Client: The target is a Streptomyces PqqD family chaperone from lasso peptide biosynthesis: MSYSLAPHVAAAETDDGMVLLHETTGRYWMLNTTGAAVVRSLRQGKEVAEIVDELSARFSLDITRVTADVDALLKRLTEAGLVTR

The starting nanobody is: QVQLQESGGGLVQPGGSLRLSCAASGFTFSGYISYWVRQAPEKGLEWVSTIKGPSGETYYKDSVKGRFTVSRDNAKNTLYLQMNSLKPEDAAQYYCATGDYNESNVFYRGQGTQVTVSS

In silico complex, binder last:
């Protein structure tokens, strides 16, 4: 199962996260450190399972909770038109 | 509906200065995180600076530190970017981006304001 940024979505790293811009609609979305790490990993071609493992290890978080949070984020980004499956 | 309107761009020579403004309606800047971002055809989207609400802490991309200053006037509900010592690499369409790291992140950018630096 893989996701990718939608067409015409630009991304910029910030001091504490990332901002996404859908260049056609002008819609943007601000991501915190964790959300930025998810999107950065998607851009590298990583699968969701790998992303969850890396985040759980990096932030010393429960893998079940990280899985739920990543799935919820990807769902919201997909609904916003910023990510495709 | 939240609206953002950028202004203050123009044509300047290298070494010149401009002050960009970002006016908001439909919300107040002091409750949110705000960025200045810029976009040029060959560079894509770049973050320039941050001002955090309500603390007012500021952060800058390394290449603009010491030259650019972001500020906020809460009484006027306006963000500013003072740009000094402008370089050709700073030429871009500048936008302000404001929001939070949650459901309110669904904001739309304004039209932007163009900064052109030429000799």
């Amino acid at each position: 199962m893989s996701y990718s940024l939608a067409p015409h979505v630009a991304a910029a790293e910030t001091d504490d996260g990332m901002v996404l811009l859908h260049e056609t609609t002008g819609r943007y979305w601000m991501l915190n450190t964790t959300g930025a790490a998810v999107v950065r990993s998607l851009r590298q071609g990583k699968e969701v399972a790998e992303i969850v493992d890396e985040l759980s290890a990096r932030f010393s978080l429960d893998i079940t909770r990280v899985t739920a949070d990543v799935d919820a984020l990807l769902k919201r980004l997909t609904e916003a038109g910023l990510v495709t499956r | 509906q939240v609206q953002l309107q950028e202004s203050g761009g123009g044509l300047v020579q290298p070494g010149g200065s401009l002050r960009l403004s970002c006016a908001a309606s439909g919300f107040t800047f002091s409750g949110y995180i705000s960025y200045w971002v810029r976009q040029a055809p060959e560079k894509g989207l770049e973050w320039v600076s941050t001002i955090k609400g309500p603390s007012g802490e500021t952060y800058y991309k390394d290449s603009v530190k010491g030259r650019f200053t972001v500020s906020r006037d809460n009484a006027k509900n306006t963000l500013y970017l003072q740009m000094n010592s402008l370089k050709p690499e700073d030429a871009a369409q500048y936008y302000c981006a404001t929001g939070d790291y949650n459901e309110s992140n669904v904001f739309y950018r304004g039209q932007g304001t163009q900064v052109t630096v030429s000799s």

Where do they meet?

Consultant: The binder's CDR3 runs along target Gly26 to Asn32 and reaches helical Arg76. CDR2 faces the target's acidic Asp15 and Asp16, while framework residues cover neighboring strands. Numbering is sequential along each chain, not an antibody scheme. All structures and outcomes here are computed, not measured.

Client: Take Y35V+Y59F+V106T. Binder Tyr35 rests on target Thr14, Val19 and Met30, Tyr59 on Asp15, and Val106 on Arg27 and Trp29.

Consultant: Predicted binding is essentially unchanged, so the start remains the current lead. Binder Phe59 keeps its contact, while Val35 and Thr106 only graze the target. New contacts elsewhere with target Met30 and Arg27 may compensate.

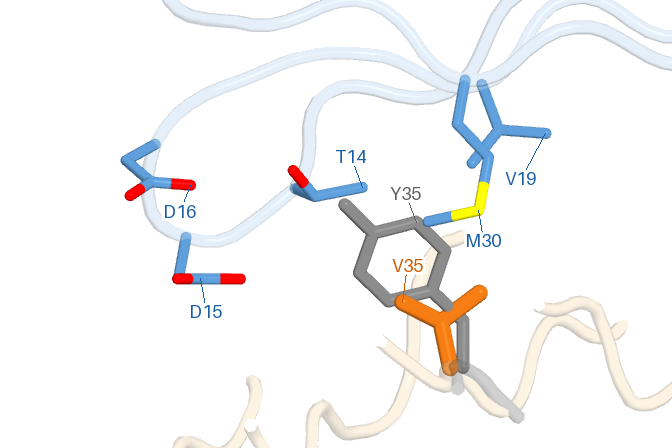
Y35V near target Thr14, Val19 and Met30, with the old side chain gray, the new orange and target residues blue. Each close-up shows one of several predicted models, with close polar atoms joined by dashes; the description keeps to bonds found in a majority of the models.

Client: And T98M+D100Y+Y101M? Binder Thr98 and Asp100 brush target Met30; Tyr101 hydrogen-bonds to target Asp16 and covers Met30, Leu31 and Asn32.

Consultant: The modelled interaction gets much weaker, and no reliable pose emerges. Losing the tyrosine's contacts is a plausible cause, though the replacements cannot be separated.

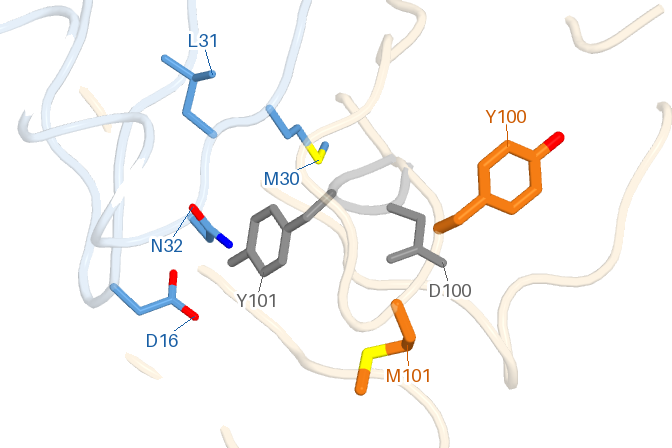
Y101M and D100Y near target Asp16, Met30 and Asn32.

Client: What about K52D+F107S+Y108F? Binder Lys52 forms salt bridges with target Asp15 and Asp16, Phe107 pairs backbones with Tyr28, and Tyr108 lies against Gly26 and Arg27.

Consultant: Predicted binding is far weaker, with the binder's placement uncertain. An aspartate facing two acidic residues could turn attraction into repulsion.

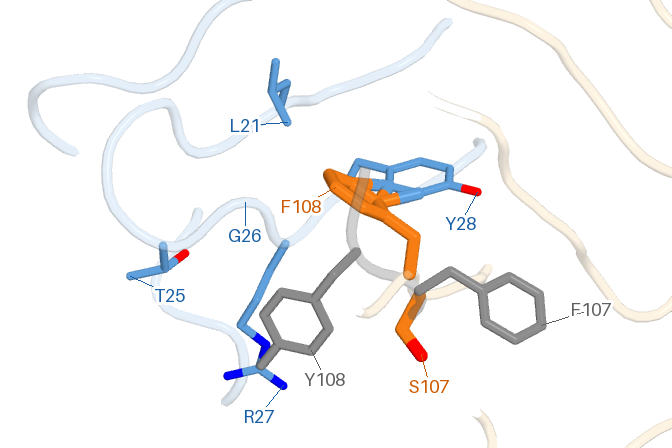
Y108F and F107S beside target Gly26, Arg27 and Tyr28.

Client: In T50N+Y59F, both old residues touch target Asp15, binder Thr50 through a hydrogen bond.

Consultant: The modelled interaction weakens sharply. Binder Asn50 hardly reaches that aspartate, and Lys52 loses its salt bridge to it. Since Y59F appeared earlier in a neutral mutant, T50N is the likelier cause.

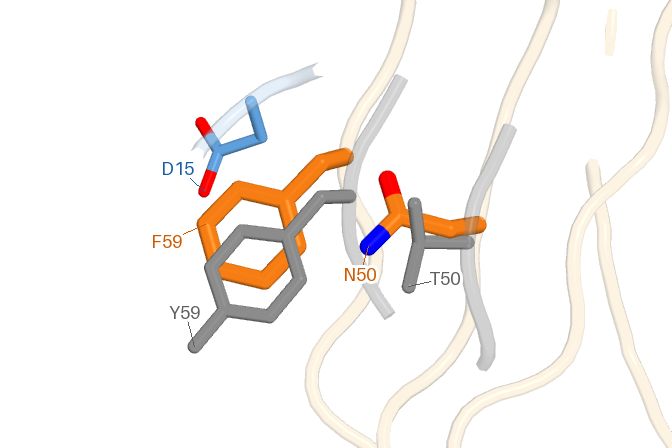
Y59F and T50N beside target Asp15.

Client: What does N102D do alone? Binder Asn102 only skims target Trp29.

Consultant: It makes predicted binding stronger, and this mutant becomes the current lead. The aspartate has no consistent target partner, so contacts do not explain the gain.

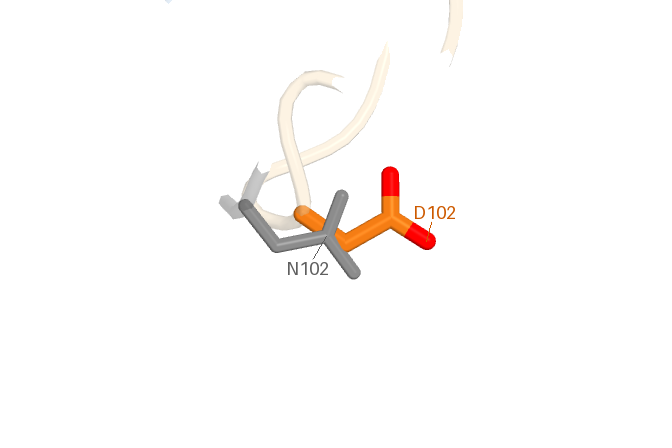
N102D, with no target residue close enough to draw.

Client: Consider E103Q+V106E. Binder Glu103 has a salt bridge with target Arg76, and Val106 leans on target Arg27.

Consultant: The modelled interaction gets stronger, and both replacements carry forward. Binder Gln103 gives up the bridge and brushes target Trp29, while Glu106 stays against Arg27. An acid may suit that positive neighbor, but packing also changes elsewhere.

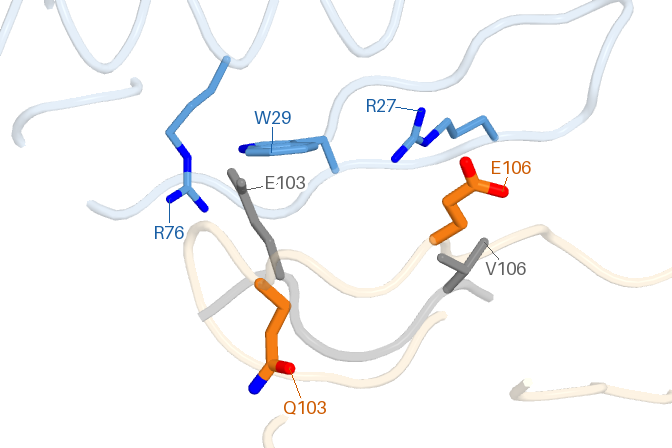
V106E and E103Q near target Arg27, Trp29 and Arg76.

Client: How about Y32N+S104L+N105T? Binder Tyr32 has no regular partner; Ser104 and Asn105 graze target Arg27, the serine also Arg76.

Consultant: Predicted binding is much weaker. The pose shifts, with binder Leu104 against target Trp29, Leu31, Leu73, Arg76 and Leu77, and Thr105 pairing backbones with Met30. Some packing elsewhere disappears, including on target Val19, but the contacts do not readily explain so large a drop.

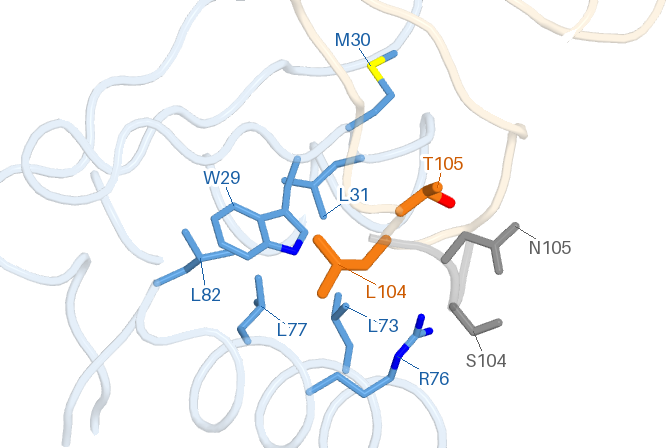
S104L and N105T among target Trp29, Met30, Leu73 and Leu77.

Client: And T98W+Y101L+D102M? In the current lead, the backbones of binder Thr98 and Asp102 can hydrogen-bond to target Tyr28 and Met30, respectively. Tyr101 still meets target Asp16 and Met30 through Asn32.

Consultant: A far weaker modelled interaction results, without a dependable pose. Removing the tyrosine may matter again, or the bulky tryptophan may disturb the loop.

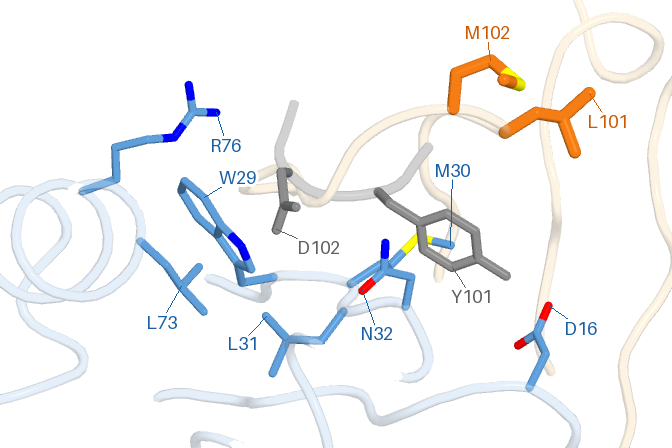
Y101L and D102M near target Asp16, Met30 and Asn32.

Client: What of G31E+S104L+F107L? Binder Gly31 makes no lasting contact, Ser104 skims target Arg27 and Arg76, and Phe107 meets target Tyr28 through packing and a backbone bond.

Consultant: Predicted binding is stronger, making this the current lead. In a shifted pose, binder Leu104 nestles among target Trp29, Leu31, Leu73, Arg76 and Leu77, its backbone bonding to Arg76. Binder Leu107 keeps the Tyr28 contacts and adds target Trp29 and Met30. Framework Val37, Gln39 and Leu45 gather around target Tyr28, while binder Glu31 stays free. Leucine seems suited to the largely hydrophobic pocket between strand and helix, yet S104L also filled it in a mutant with much weaker predicted binding, so its companions probably matter.

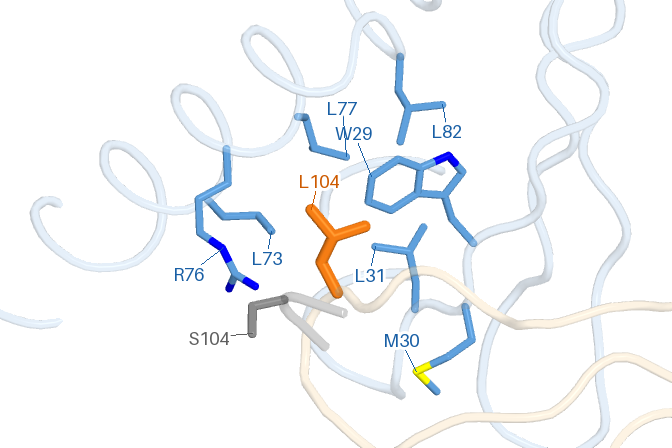
S104L among target Trp29, Leu31, Leu73, Arg76 and Leu77.

Client: Then L104Q+E106W? Binder Leu104 fills that pocket; Glu106 now touches target Trp29 and forms a salt bridge with Arg27.

Consultant: The modelled interaction gets weaker. Binder Gln104 turns to hydrogen-bond with target Asn32, and Trp106 packs more widely but cannot form the bridge. The additions apparently do not repay the lost pocket contacts and charge pairing.

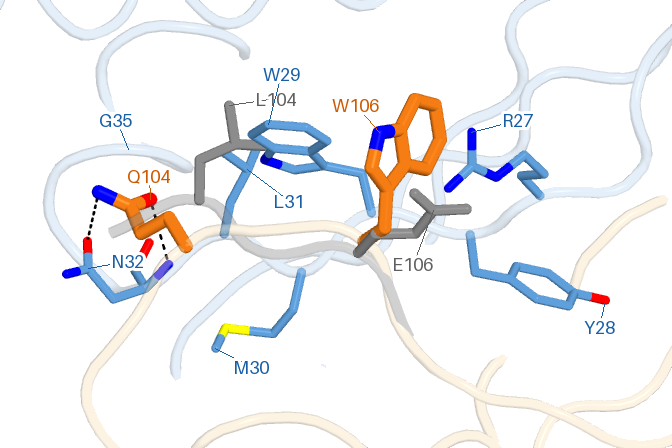
L104Q and E106W near target Arg27, Trp29 and Asn32.

Client: Take Y59H+Y101R+L104Y. Binder Tyr59 touches target Asp15, Tyr101 meets Asp16, Met30 and Asn32, and Leu104 occupies the pocket.

Consultant: Predicted binding becomes far weaker. Binder His59 gains a hydrogen bond to target Asp15 and Tyr104 retains the pocket packing, but Arg101 merely brushes Met30. The lost Tyr101 contacts may be responsible, perhaps with crowding in the pocket.

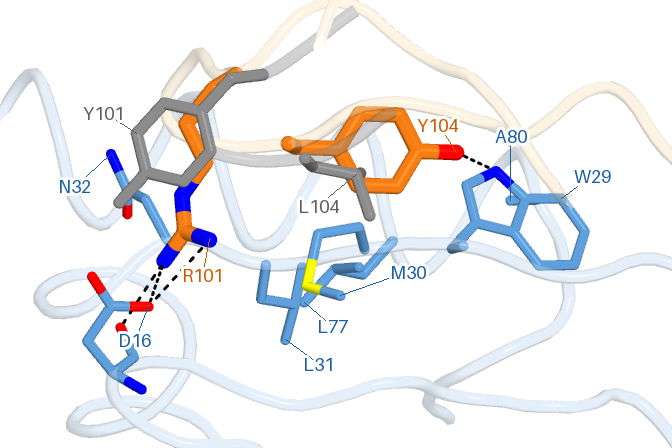
L104Y and Y101R near target Asp16, Trp29 and Met30.

Client: What about Q103S+L104M+E106K? Binder Gln103 bonds to target Thr34 and the Asn32 backbone and touches Leu73. Leu104 has the pocket, and Glu106 its bridge to target Arg27.

Consultant: The modelled interaction is much weaker. The pose moves: binder Ser103 loses those bonds, Met104 leaves the pocket's leucines, and Lys106 disengages. Repulsion between lysine and target Arg27 could contribute.

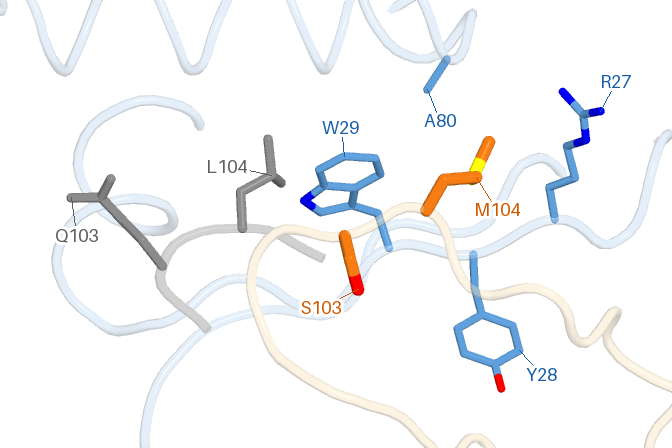
L104M and Q103S near target Arg27, Trp29 and Ala80.

Client: And L107R alone? Binder Leu107 lies across target Tyr28, Trp29 and Met30.

Consultant: Predicted binding weakens. Arginine keeps the backbone bond and packing with target Tyr28 but loses the other two residues, and the binder shifts, drawing its Val37, Gln39 and Leu45 off Tyr28. A compact hydrophobic side chain here probably helps hold the current lead's pose.

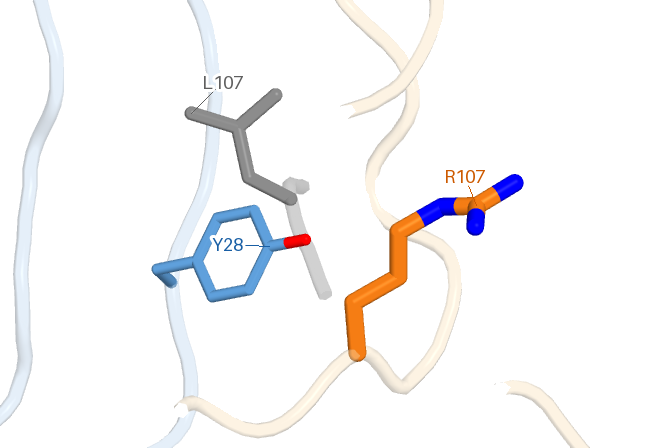
L107R beside target Tyr28.

Client: How does N105F fare? Binder Asn105 rests against target Met30 and pairs backbones with it.

Consultant: The modelled interaction gets weaker. Phenylalanine preserves both contacts, so they offer no explanation; its bulk might strain the loop.

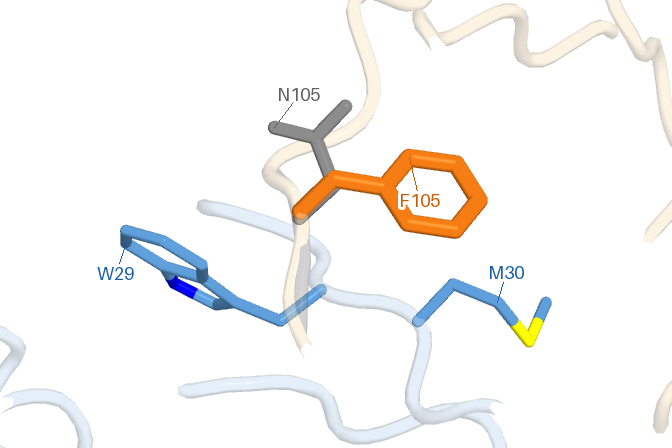
N105F beside target Trp29 and Met30.

Client: Consider Y59N+Y101F+L107S. Binder Tyr59 touches target Asp15, Tyr101 bonds to Asp16 and covers Met30 and Asn32, and Leu107 spans Tyr28 to Met30.

Consultant: Much weaker binding is predicted. Binder Asn59 adds a hydrogen bond to target Asp15, but Phe101, lacking a hydroxyl, loses the Asp16 bond, along with the Met30 contact. Binder Ser107 retains only its backbone bond. The losses at either position could account for it.

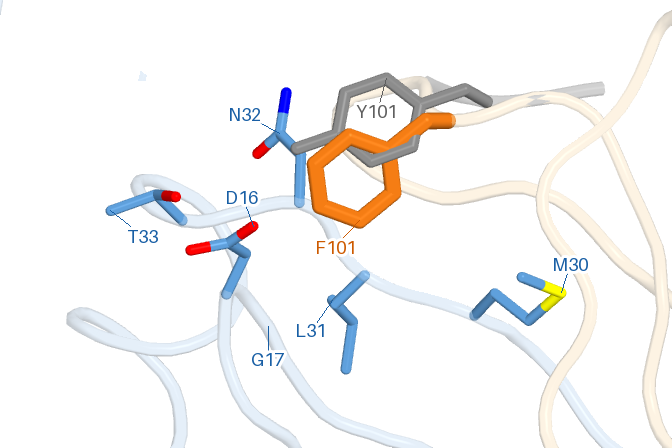
Y101F near target Asp16, Met30 and Asn32.

Client: And L104V+N105S? Binder Leu104 sits in the pocket, with Asn105 against target Met30.

Consultant: Predicted binding is about the same, so the current lead stays. Valine reaches the same pocket residues, and serine keeps the backbone pairing, suggesting that smaller side chains suffice. Binder Asp102 gains a salt bridge with target Arg76, while Gln103 leaves target Leu73.

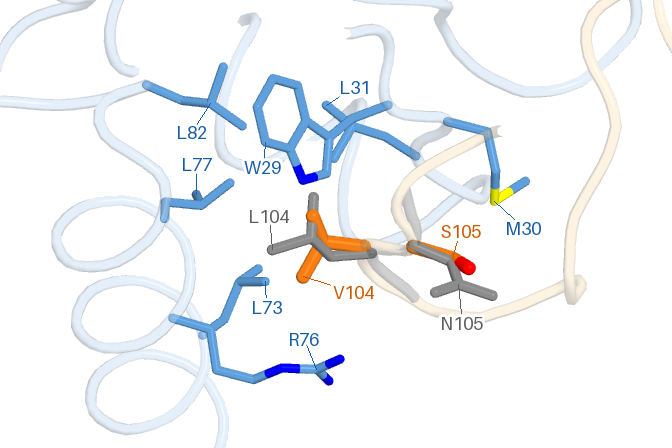
L104V and N105S among target Trp29, Met30, Leu73 and Arg76.

Client: Which design is best overall?

Consultant: The one carrying G31E+N102D+E103Q+S104L+V106E+F107L, with a confidently modelled interface and far stronger predicted binding than the start: QVQLQESGGGLVQPGGSLRLSCAASGFTFSEYISYWVRQAPEKGLEWVSTIKGPSGETYYKDSVKGRFTVSRDNAKNTLYLQMNSLKPEDAAQYYCATGDYDQLNELYRGQGTQVTVSS

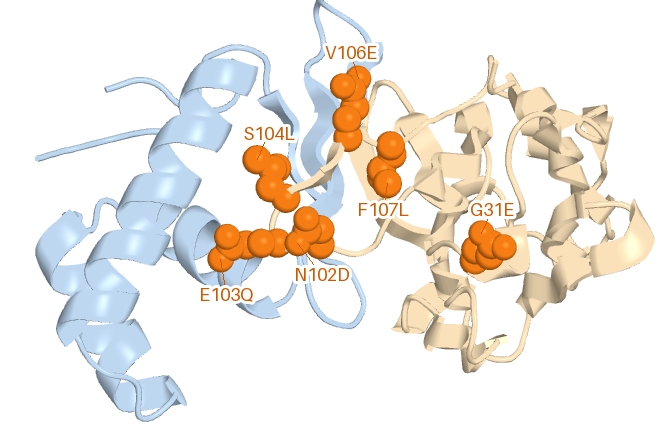
The whole complex, with the target pale blue, the binder pale orange and side chains differing from the start as orange spheres.

Client: What does this target want from a binder?

Consultant: The predictions favor a CDR3 whose backbone pairs with target Tyr28, Met30 and Asn32. Along it, they favor leucine or valine at binder position 104 for the hydrophobic pocket, leucine at 107, an acid at 106 facing target Arg27, and a small polar residue at 105. Binder Gln103 adds a bond to target Thr34, and Asp102 helps for unclear reasons.

They also favor keeping binder Thr50, Lys52 and Tyr101 against the target's Asp15 and Asp16 loop, and the framework around target Tyr28. Every mutant lacking Tyr101 has much weaker predicted binding, though none changes it alone. The clearest things to avoid are arginine at 107 and phenylalanine at 105, each seen in isolation. Combined replacements also argue against asparagine at 50, an acid at 52, lysine at 106, and glutamine, methionine or tyrosine at 104.